The target is a protein-L-isoaspartate O-methyltransferase from Bacteroidales, possibly one domain of it: MIDTALHQGRRRKMVKGLAAKDTYNERVIGAMSVVPRHAFVSAGLDSMAYEEKPLAIACGQTISQPSTVALQSHLLGDIRGKKVLEIGTGCGYQTAVLLQMGADVYTIERHKELCTVANGNLKRCGYGNAHLFLGDGHKGLPQFAPFDSIIVTCCANGIPQALTSQLAVGGRMALPVERGKGVQMMVLVTRISESEYRQEDIGLCSFVPMLEGVVK

The starting design is a 72-residue minibinder: MLIGVVYKTSPEKNRKLIKYARLLEAGKFNERQKEIWAELLKLVFKSSDWDDLPPENKKRIDELFEELEKAA

The predicted pose of the binder on its target:
């Protein structure tokens, strides 16, 4: 993996812009200053990797814009040493940020092609300790539950009970939820007790749909 | 509309957008309301940060919400 002075300069500028918002905890800012985002984008998009924009990746999927990655990471709280489930591995960038923050990350991708891409990207960047699975995101990974936090990077029609049941008491889940035709909300779910959950609307968002099944 | 974005908007605007999105999904919009809704979404999602929208666009968004209510 190549990380030039130009890449490093662009990454510092991206992080400076994120830090200026005074919104994201310093562990998120610190992780994003280290993770080489350009190594997770398509070859033709290297020069745009650090701009405040989402970028297309394979399988009709998207790498979220830097501020969205920062917000979702921030919403999970202190994940150092914690077990985190990610739904929608994509290219692996969000996965790498969570790993750099010190989390033990389990991640599910429904597209086999993206699993191959993400695995290669993660290993080349020194994040080969991710636990990557091909699977249906609606099901989570019950064999590894409970998770201290869950992050979802695709839009659900409602809050999936299978995922909330895999969340540890005191844990947090950040996910986009459909709130009517054409309107999605980033929602933060906190598991208060075995049977009680709290929801907080964070902000409007636009994510790819969470689809059932696996694409081989 | 850009994919992989969270938009910085107000809770009041969020509640209104959700209200009308649900009415649209339930088949409760007439043709005029569908036209207003399309323009409204284009303006609301023009920037990921509400504070970056031109004041004219913010004012137009408020007018479109009022038009939606009256068109019912």
């Amino acid at each position: 993996m190549i990380d030039t002075a130009l890449h490093q300069g662009r990454r510092r500028k991206m992080v400076k812009g994120l830090a200026a918002k005074d919104t994201y905890n310093e562990r998120v800012i610190g992780a994003m200053s280290v993770v080489p985002r350009h190594a997770f984008v398509s070859a033709g998009l290297d020069s745009m990797a650090y701009e405040e924009k989402p970028l297309a990746i394979a399988c009709g999927q998207t790498i979220s814009q830097p501020s969205t990655v920062a917000l979702q990471s921030h919403l999970l709280g202190d994940i150092r040493g914690k077990k985190v489930l990610e739904i929608g591995t994509g290219c692996g960038y969000q996965t790498a940020v969570l790993l750099q923050m010190g989390a033990d990350v389990y991640t599910i991708e429904r597209h086999k092609e993206l699993c191959t891409v993400a695995n290669g990207n993660l290993k080349r960047c020194g994040y080969g300790n991710a636990h990557l699975f091909l699977g249906d995101g609606h099901k989570g990974l019950p064999q590894f539950a409970p998770f201290d936090s869950i992050i979802v990077t695709c839009c659900a029609n409602g809050i999936p009970q299978a995922l909330t049941s895999q969340l540890a008491v005191g844990g947090r889940m950040a996910l986009p939820v459909e709130r009517g035709k054409g309107v999605q909300m980033m929602v933060l779910v906190t598991r208060i007790s075995e049977s009680e959950y709290r929801q907080e609307d964070i902000g409007l968002c636009s994510f790819v749909p969470m689809l059932e099944g696996v694409v081989k | 509309m850009l994919i992989g974005v969270v938009y910085k908007t107000s809770p009041e605007k969020n509640r209104k957008l959700i209200k009308y999105a649900r009415l649209l999904e339930a088949g409760k919009f007439n043709e005029r309301q569908k036209e207003i809704w399309a323009e409204l979404l284009k303006l609301v999602f023009k920037s990921s940060d509400w504070d970056d929208l031109p004041p004219e666009n913010k004012k137009r968004i408020d007018e479109l919400f009022e038009e939606l209510e009256k068109a019912a």

The site includes a target strand running from D201 to S206, a neighboring patch around P54, Q65 and T68, and the stretch from R179 to M186. The binder lays a short strand, G4 to V6, against this surface, and its first two helices reach toward target R179, V183 and L204.

Every structure here is predicted, and every binding outcome is computed from the modelled interface, not measured. Each step makes substitutions in the working design, the best binder so far.

Problem: What does G4->Y do at the start of the binder's strand?

Solution: Computed binding goes down sharply. Glycine makes backbone hydrogen bonds with target Q65, S206 and T68, whereas the tyrosine variant cannot be placed reliably. Such a close approach probably leaves no room for a ring.

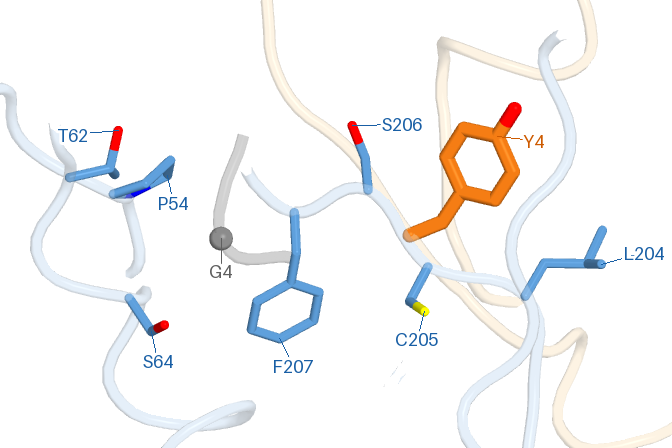
G4->Y is overlaid on the earlier pose near target S64 and S206, with the old residue gray, the new one orange and the target blue. In every panel, a dashed line is a polar contact in that particular model; some don't hold up in repeat predictions, and the text doesn't count them.

Problem: How does the smaller substitution G4->T fare?

Solution: It too is far less likely to bind, by the model, and has no trustworthy pose. Even a modest side chain may obstruct the backbone pairing, so G4 stays.

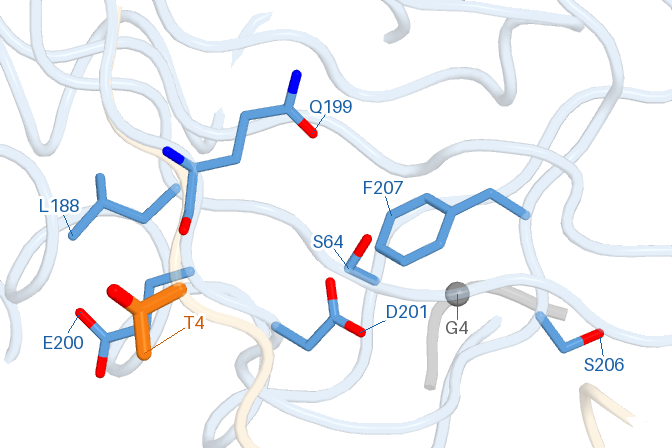
G4->T is overlaid on the earlier pose, with target S64, S206 and F207.

Problem: What about L17->V in the first helix, with D49->Q in a loop?

Solution: Computed binding goes down. Binder L17 rests against target L204, and binder D49 forms a salt bridge with target K21. Shortening one or neutralizing the other could be costly, but the variant's placement is uncertain and the effects cannot be separated.

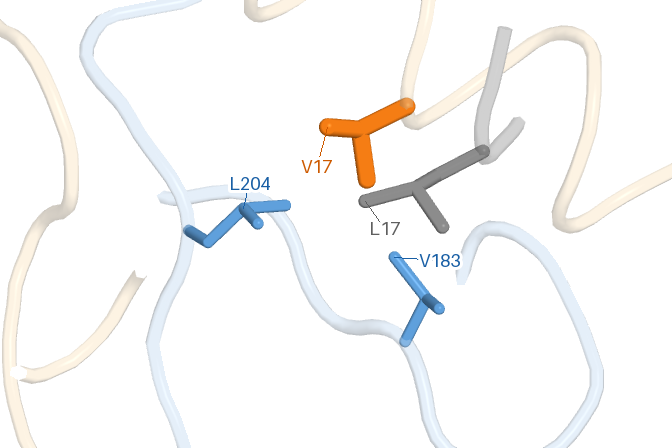
L17->V appears beside target V183 and L204.

Problem: What follows from V5->F in the strand and R22->Q in the first helix?

Solution: Predicted binding falls steeply. Binder V5 fits against target P54 and Q65, while binder R22 lies near the similarly positive target R179. Phenylalanine's bulk may outweigh any relief from repulsion, though there is no dependable pose to check.

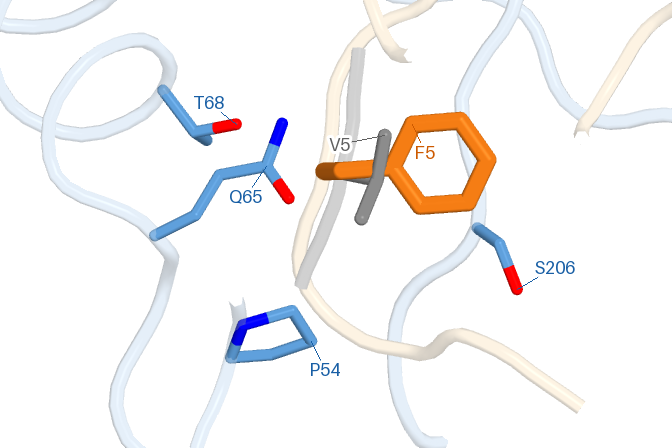
V5->F is shown with target P54, Q65, T68 and S206.

Problem: How does the first helix respond to I18->H?

Solution: The design becomes much less likely to bind, by the model. Isoleucine leans on target R179, and the histidine variant finds no convincing placement. A polar ring may be a poor substitute for that hydrocarbon surface.

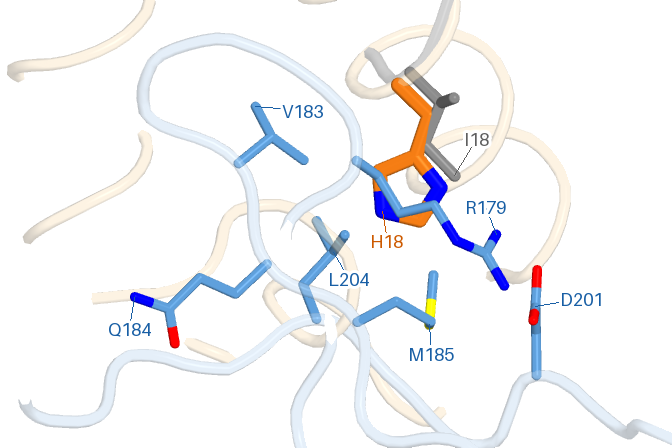
I18->H is overlaid on the earlier pose near target R179, M185 and D201.

Problem: What happens with L2->E and I3->T in the binder's opening loop?

Solution: Computed binding goes up, and both enter the working design. Binder E2 still touches target P54 and adds a backbone hydrogen bond to target S206. Binder T3 keeps isoleucine's packing against target S206, F207 and V208, but now hydrogen bonds to target T62. Threonine's mix of methyl and hydroxyl seems suited to this partly polar spot, although either substitution could supply the gain.

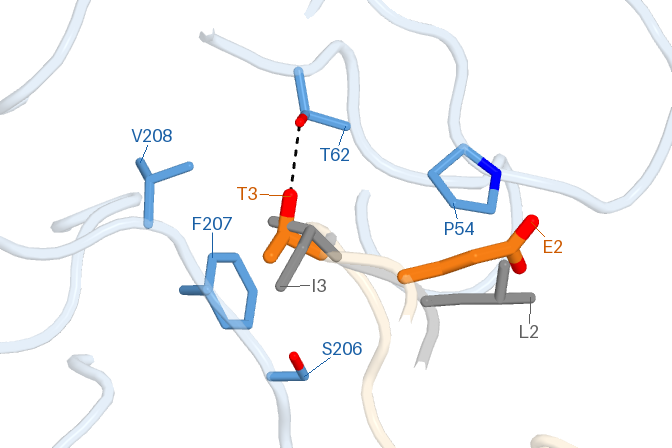
L2->E and I3->T are shown with target P54, T62 and S206 to V208.

Problem: What does F45->Y change in the second helix?

Solution: Predicted binding rises, so Y45 is carried forward. The ring still meets target L204, and its new hydroxyl bonds to the backbone of target G182, a plausible source of the gain. Elsewhere, binder K8, T9 and L17 pick up contacts, while binder N14 leaves target L204.

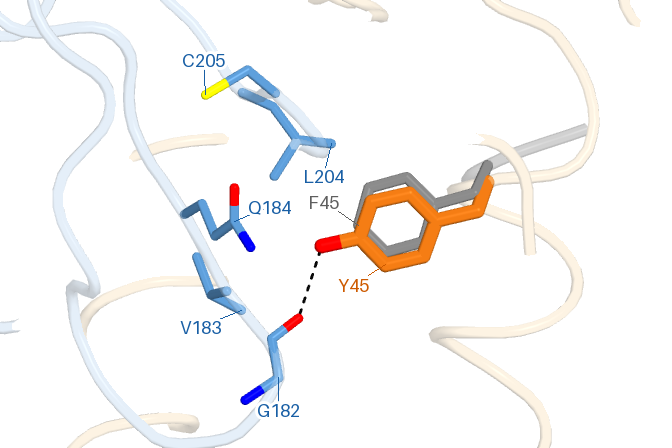
F45->Y appears with target G182, V183 and L204.

Problem: Back on the strand, what is the effect of V5->S?

Solution: Computed binding drops a long way. Serine keeps the backbone pairing with target S206 and hydrogen bonds to target Q65, but gives up valine's packing against target P54 and Q65. Binder E2, T3 and K8 also lose hydrogen bonds. The new polar contact apparently cannot replace a snug nonpolar fit.

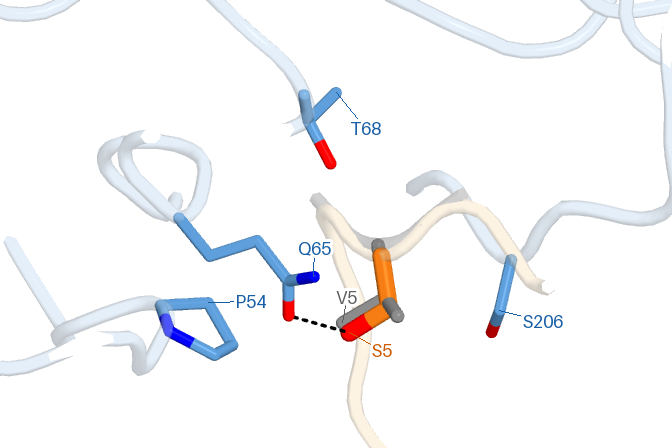
V5->S is drawn among target P54, Q65 and S206.

Problem: What if G4->K and V6->R put positive charges on the strand?

Solution: By the model, this variant is far less likely to bind. The pose changes, and these positions lose their backbone hydrogen bonds and their packing against target T68, L71, C205 and F207. Binder K4 only grazes target T23, while binder R6 rests on it near the positive target K21. Long, charged side chains probably cannot fit the original arrangement.

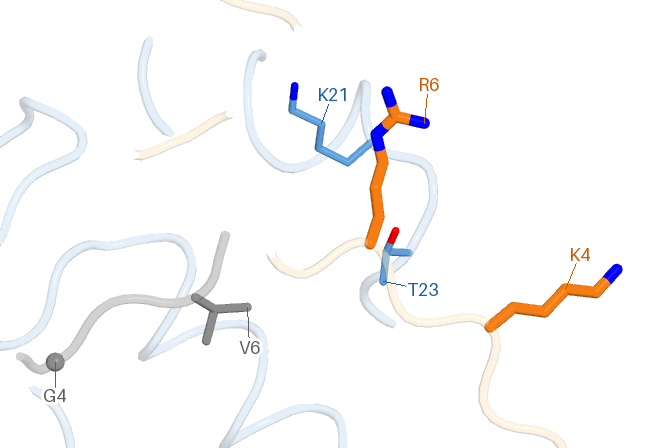
G4->K and V6->R appear near target K21 and T23, with the old binder overlaid on the new pose.

Problem: How do Y7->S, just past the strand, and L24->E in the first helix perform?

Solution: Modelled binding goes down heavily. Binder S7 retains the backbone bond to target L204 but loses the ring's packing along target L204 to S206. Binder E24 gives up leucine's contact with target K181 and merely brushes target R179 and G180. Lost packing at either position could be responsible.

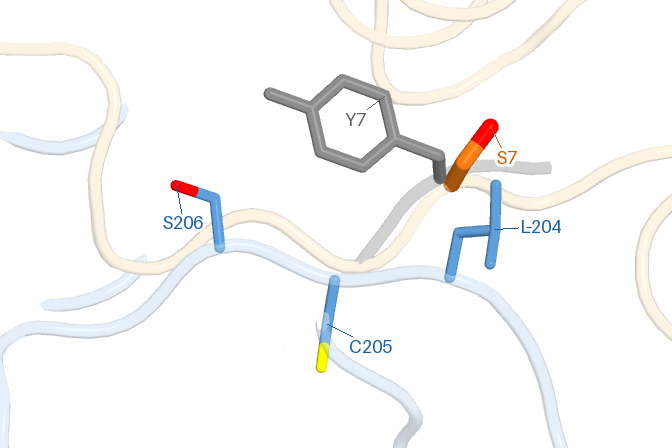
Y7->S is shown along target L204, C205 and S206.

Problem: What comes of E2->N in the opening loop and V6->I in the strand?

Solution: Computed binding is about the same, and neither is kept. Binder N2 still touches target P54 but lacks the bond to target S206. Binder I6 preserves valine's contacts and also reaches target M186. Both may be tolerated, or their effects may cancel.

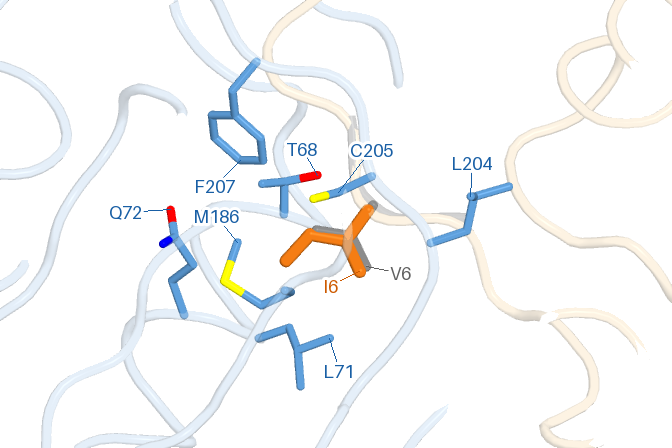
V6->I sits among target T68, L71, M186 and F207.

Problem: What happens when V5->G removes a side chain from the strand?

Solution: Predicted binding goes down. Pairing with target S206 survives, but the packing against target P54 and Q65 disappears, and binder G4 loses its bonds to target Q65 and T68. Together with the serine result, this suggests that valine's side chain helps seat the strand.

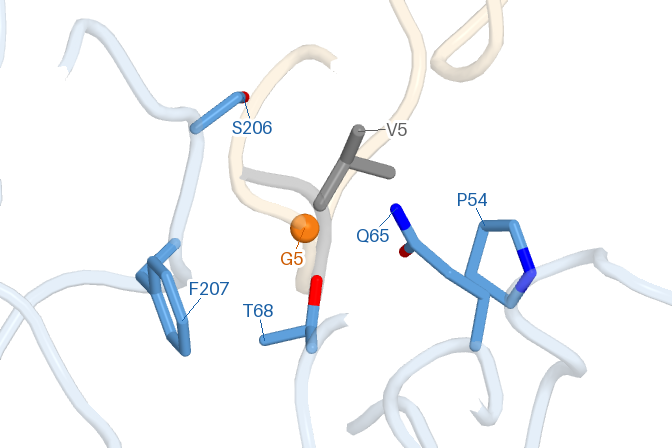
V5->G is shown with target P54, Q65, T68 and S206.

Problem: What does E25->Y do in the first helix?

Solution: The design is more likely to bind, by the model, and Y25 is adopted. A hydrogen bond to the backbone of target K181 gives way to packing against target R179; aromatic rings often lie well against arginine. Binder Y7, N14 and I18 gain contacts with target S206, I202 and D201 respectively, while others are lost, so the benefit may not be purely local.

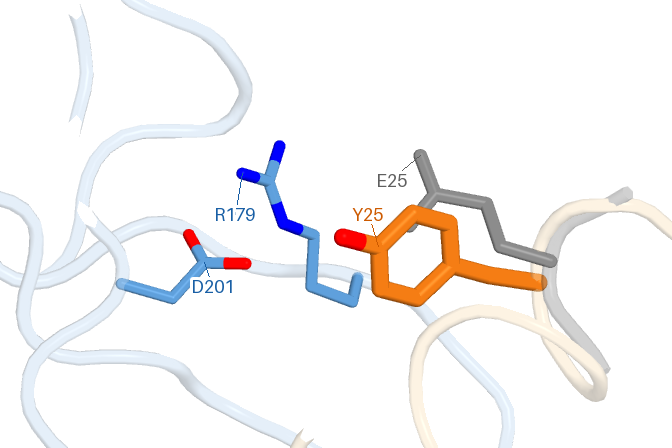
E25->Y appears near target R179 and D201, with the old binder overlaid on the new pose.

Problem: What about reversing that with Y25->E, while adding K34->E in the second helix?

Solution: Computed binding goes up, and the working design takes both. Binder E25 keeps the packing against target R179 and adds a salt bridge to it. Binder K34 has no consistent partner, whereas E34 pairs with target K181. Negative charges seem to suit this positive patch. Across this step and the previous one, the only net change is K34->E, which points to a contribution from E34.

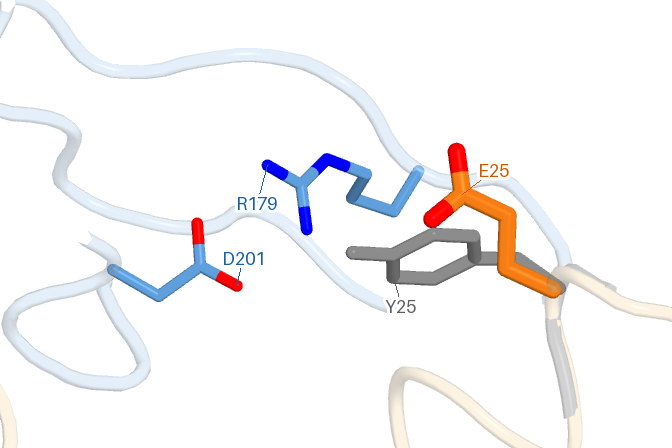
Y25->E is drawn with target R179 and D201.

Problem: How do the loop substitutions Y7->H and D49->L turn out?

Solution: Modelled binding declines. Histidine keeps tyrosine's contacts with target L204 to S206, but binder L49 trades the salt bridge with target K21 for packing against target E52. The missing charge pair is a reasonable suspect, though it is not tested alone, and binder G4 also loses its bond to target T68.

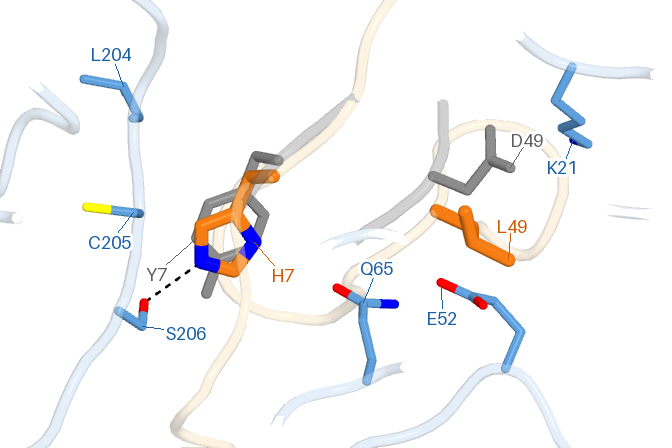
Y7->H and D49->L are shown with target K21, E52 and L204 to S206.

Problem: What is the result of N14->E and E25->M, both in the first helix?

Solution: The variant is much less likely to bind, by the model. Binder N14 hydrogen bonds to the backbone of target I202, but E14, whose side chain has no donor, scarcely reaches it. Binder M25 lies against target R179 and G180 without a salt bridge. Either lost polar interaction may matter.

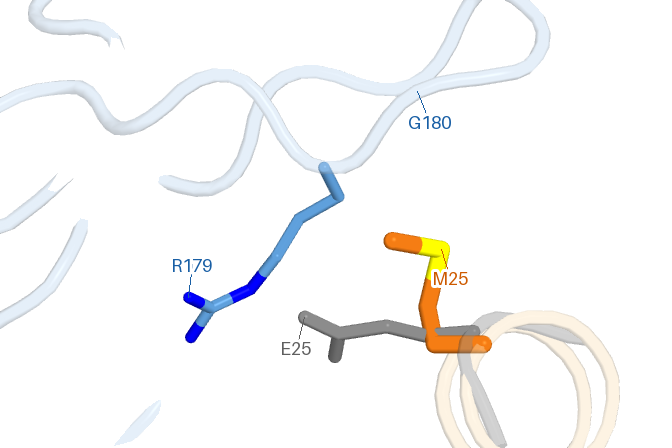
E25->M appears beside target R179 and G180.

Problem: What does A26->S do in the same helix?

Solution: Computed binding holds roughly steady, and A26 stays. Neither residue makes lasting contact with the target, which likely explains the indifference.

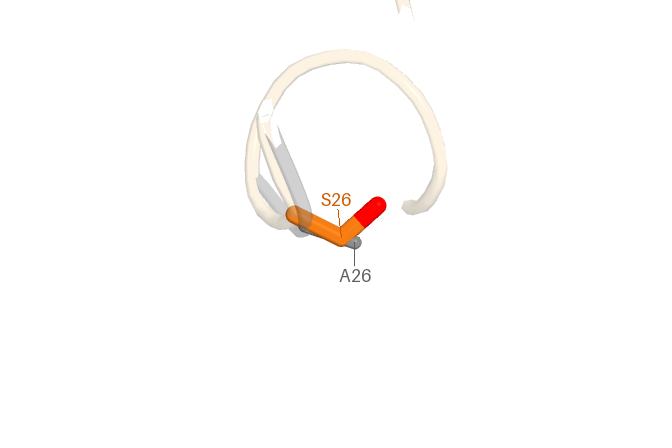
A26->S is shown with no target residue close enough to draw.

Problem: What happens with I18->W in the first helix and Y45->L in the second?

Solution: Predicted binding goes down sharply. Binder W18 keeps isoleucine's contacts with target M185 and D201, reaches target I202 and bonds to the backbone of target D201. Binder L45, however, loses tyrosine's bond to target G182 and finds no stable partner. That loss or tryptophan's bulk may be responsible; extra contacts at one position do not guarantee a gain.

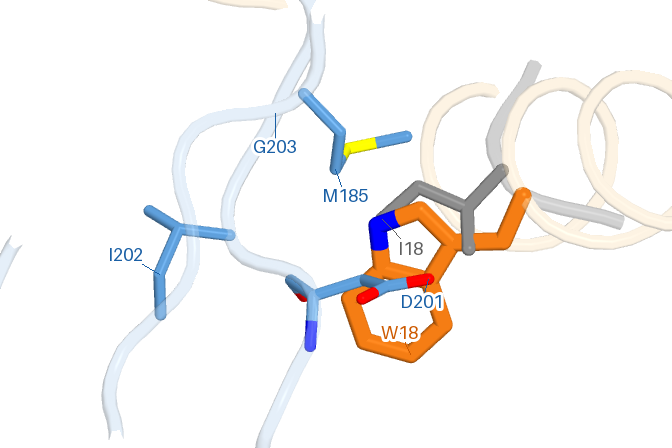
I18->W is drawn with target M185, D201, I202 and G203.

The best design carries L2->E, I3->T, K34->E and F45->Y, and by the model it is far more likely to bind than the start, with a confidently predicted interface: METGVVYKTSPEKNRKLIKYARLLEAGKFNERQEEIWAELLKLVYKSSDWDDLPPENKKRIDELFEELEKAA

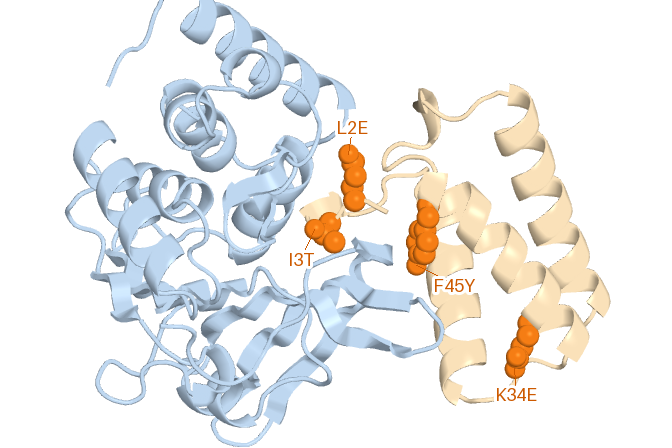
The whole complex shows the target in pale blue and the binder in pale orange, with side chains that differ from the start as orange spheres.

The predictions favor a binder whose residues 4 to 7 pair closely with the backbone of target Q65, S206 and L204. That means glycine at 4, valine at 5, a branched nonpolar side chain at 6 and tyrosine at 7. On the binder's helices, they favor keeping aliphatic residues at 17, 18 and 24 and asparagine at 14, though these preferences come mostly from paired substitutions.

Around that core, the predictions favor polar groups with specific partners: binder T3 with target T62, binder Y45 with target G182, and acidic binder residues at 25, 34 and 49 facing target R179, K181 and K21 respectively. They argue against adding a side chain at binder position 4, putting bulky or positive residues on the strand, trading the packing at position 5 for a hydrogen bond, or removing the acid that faces target K21.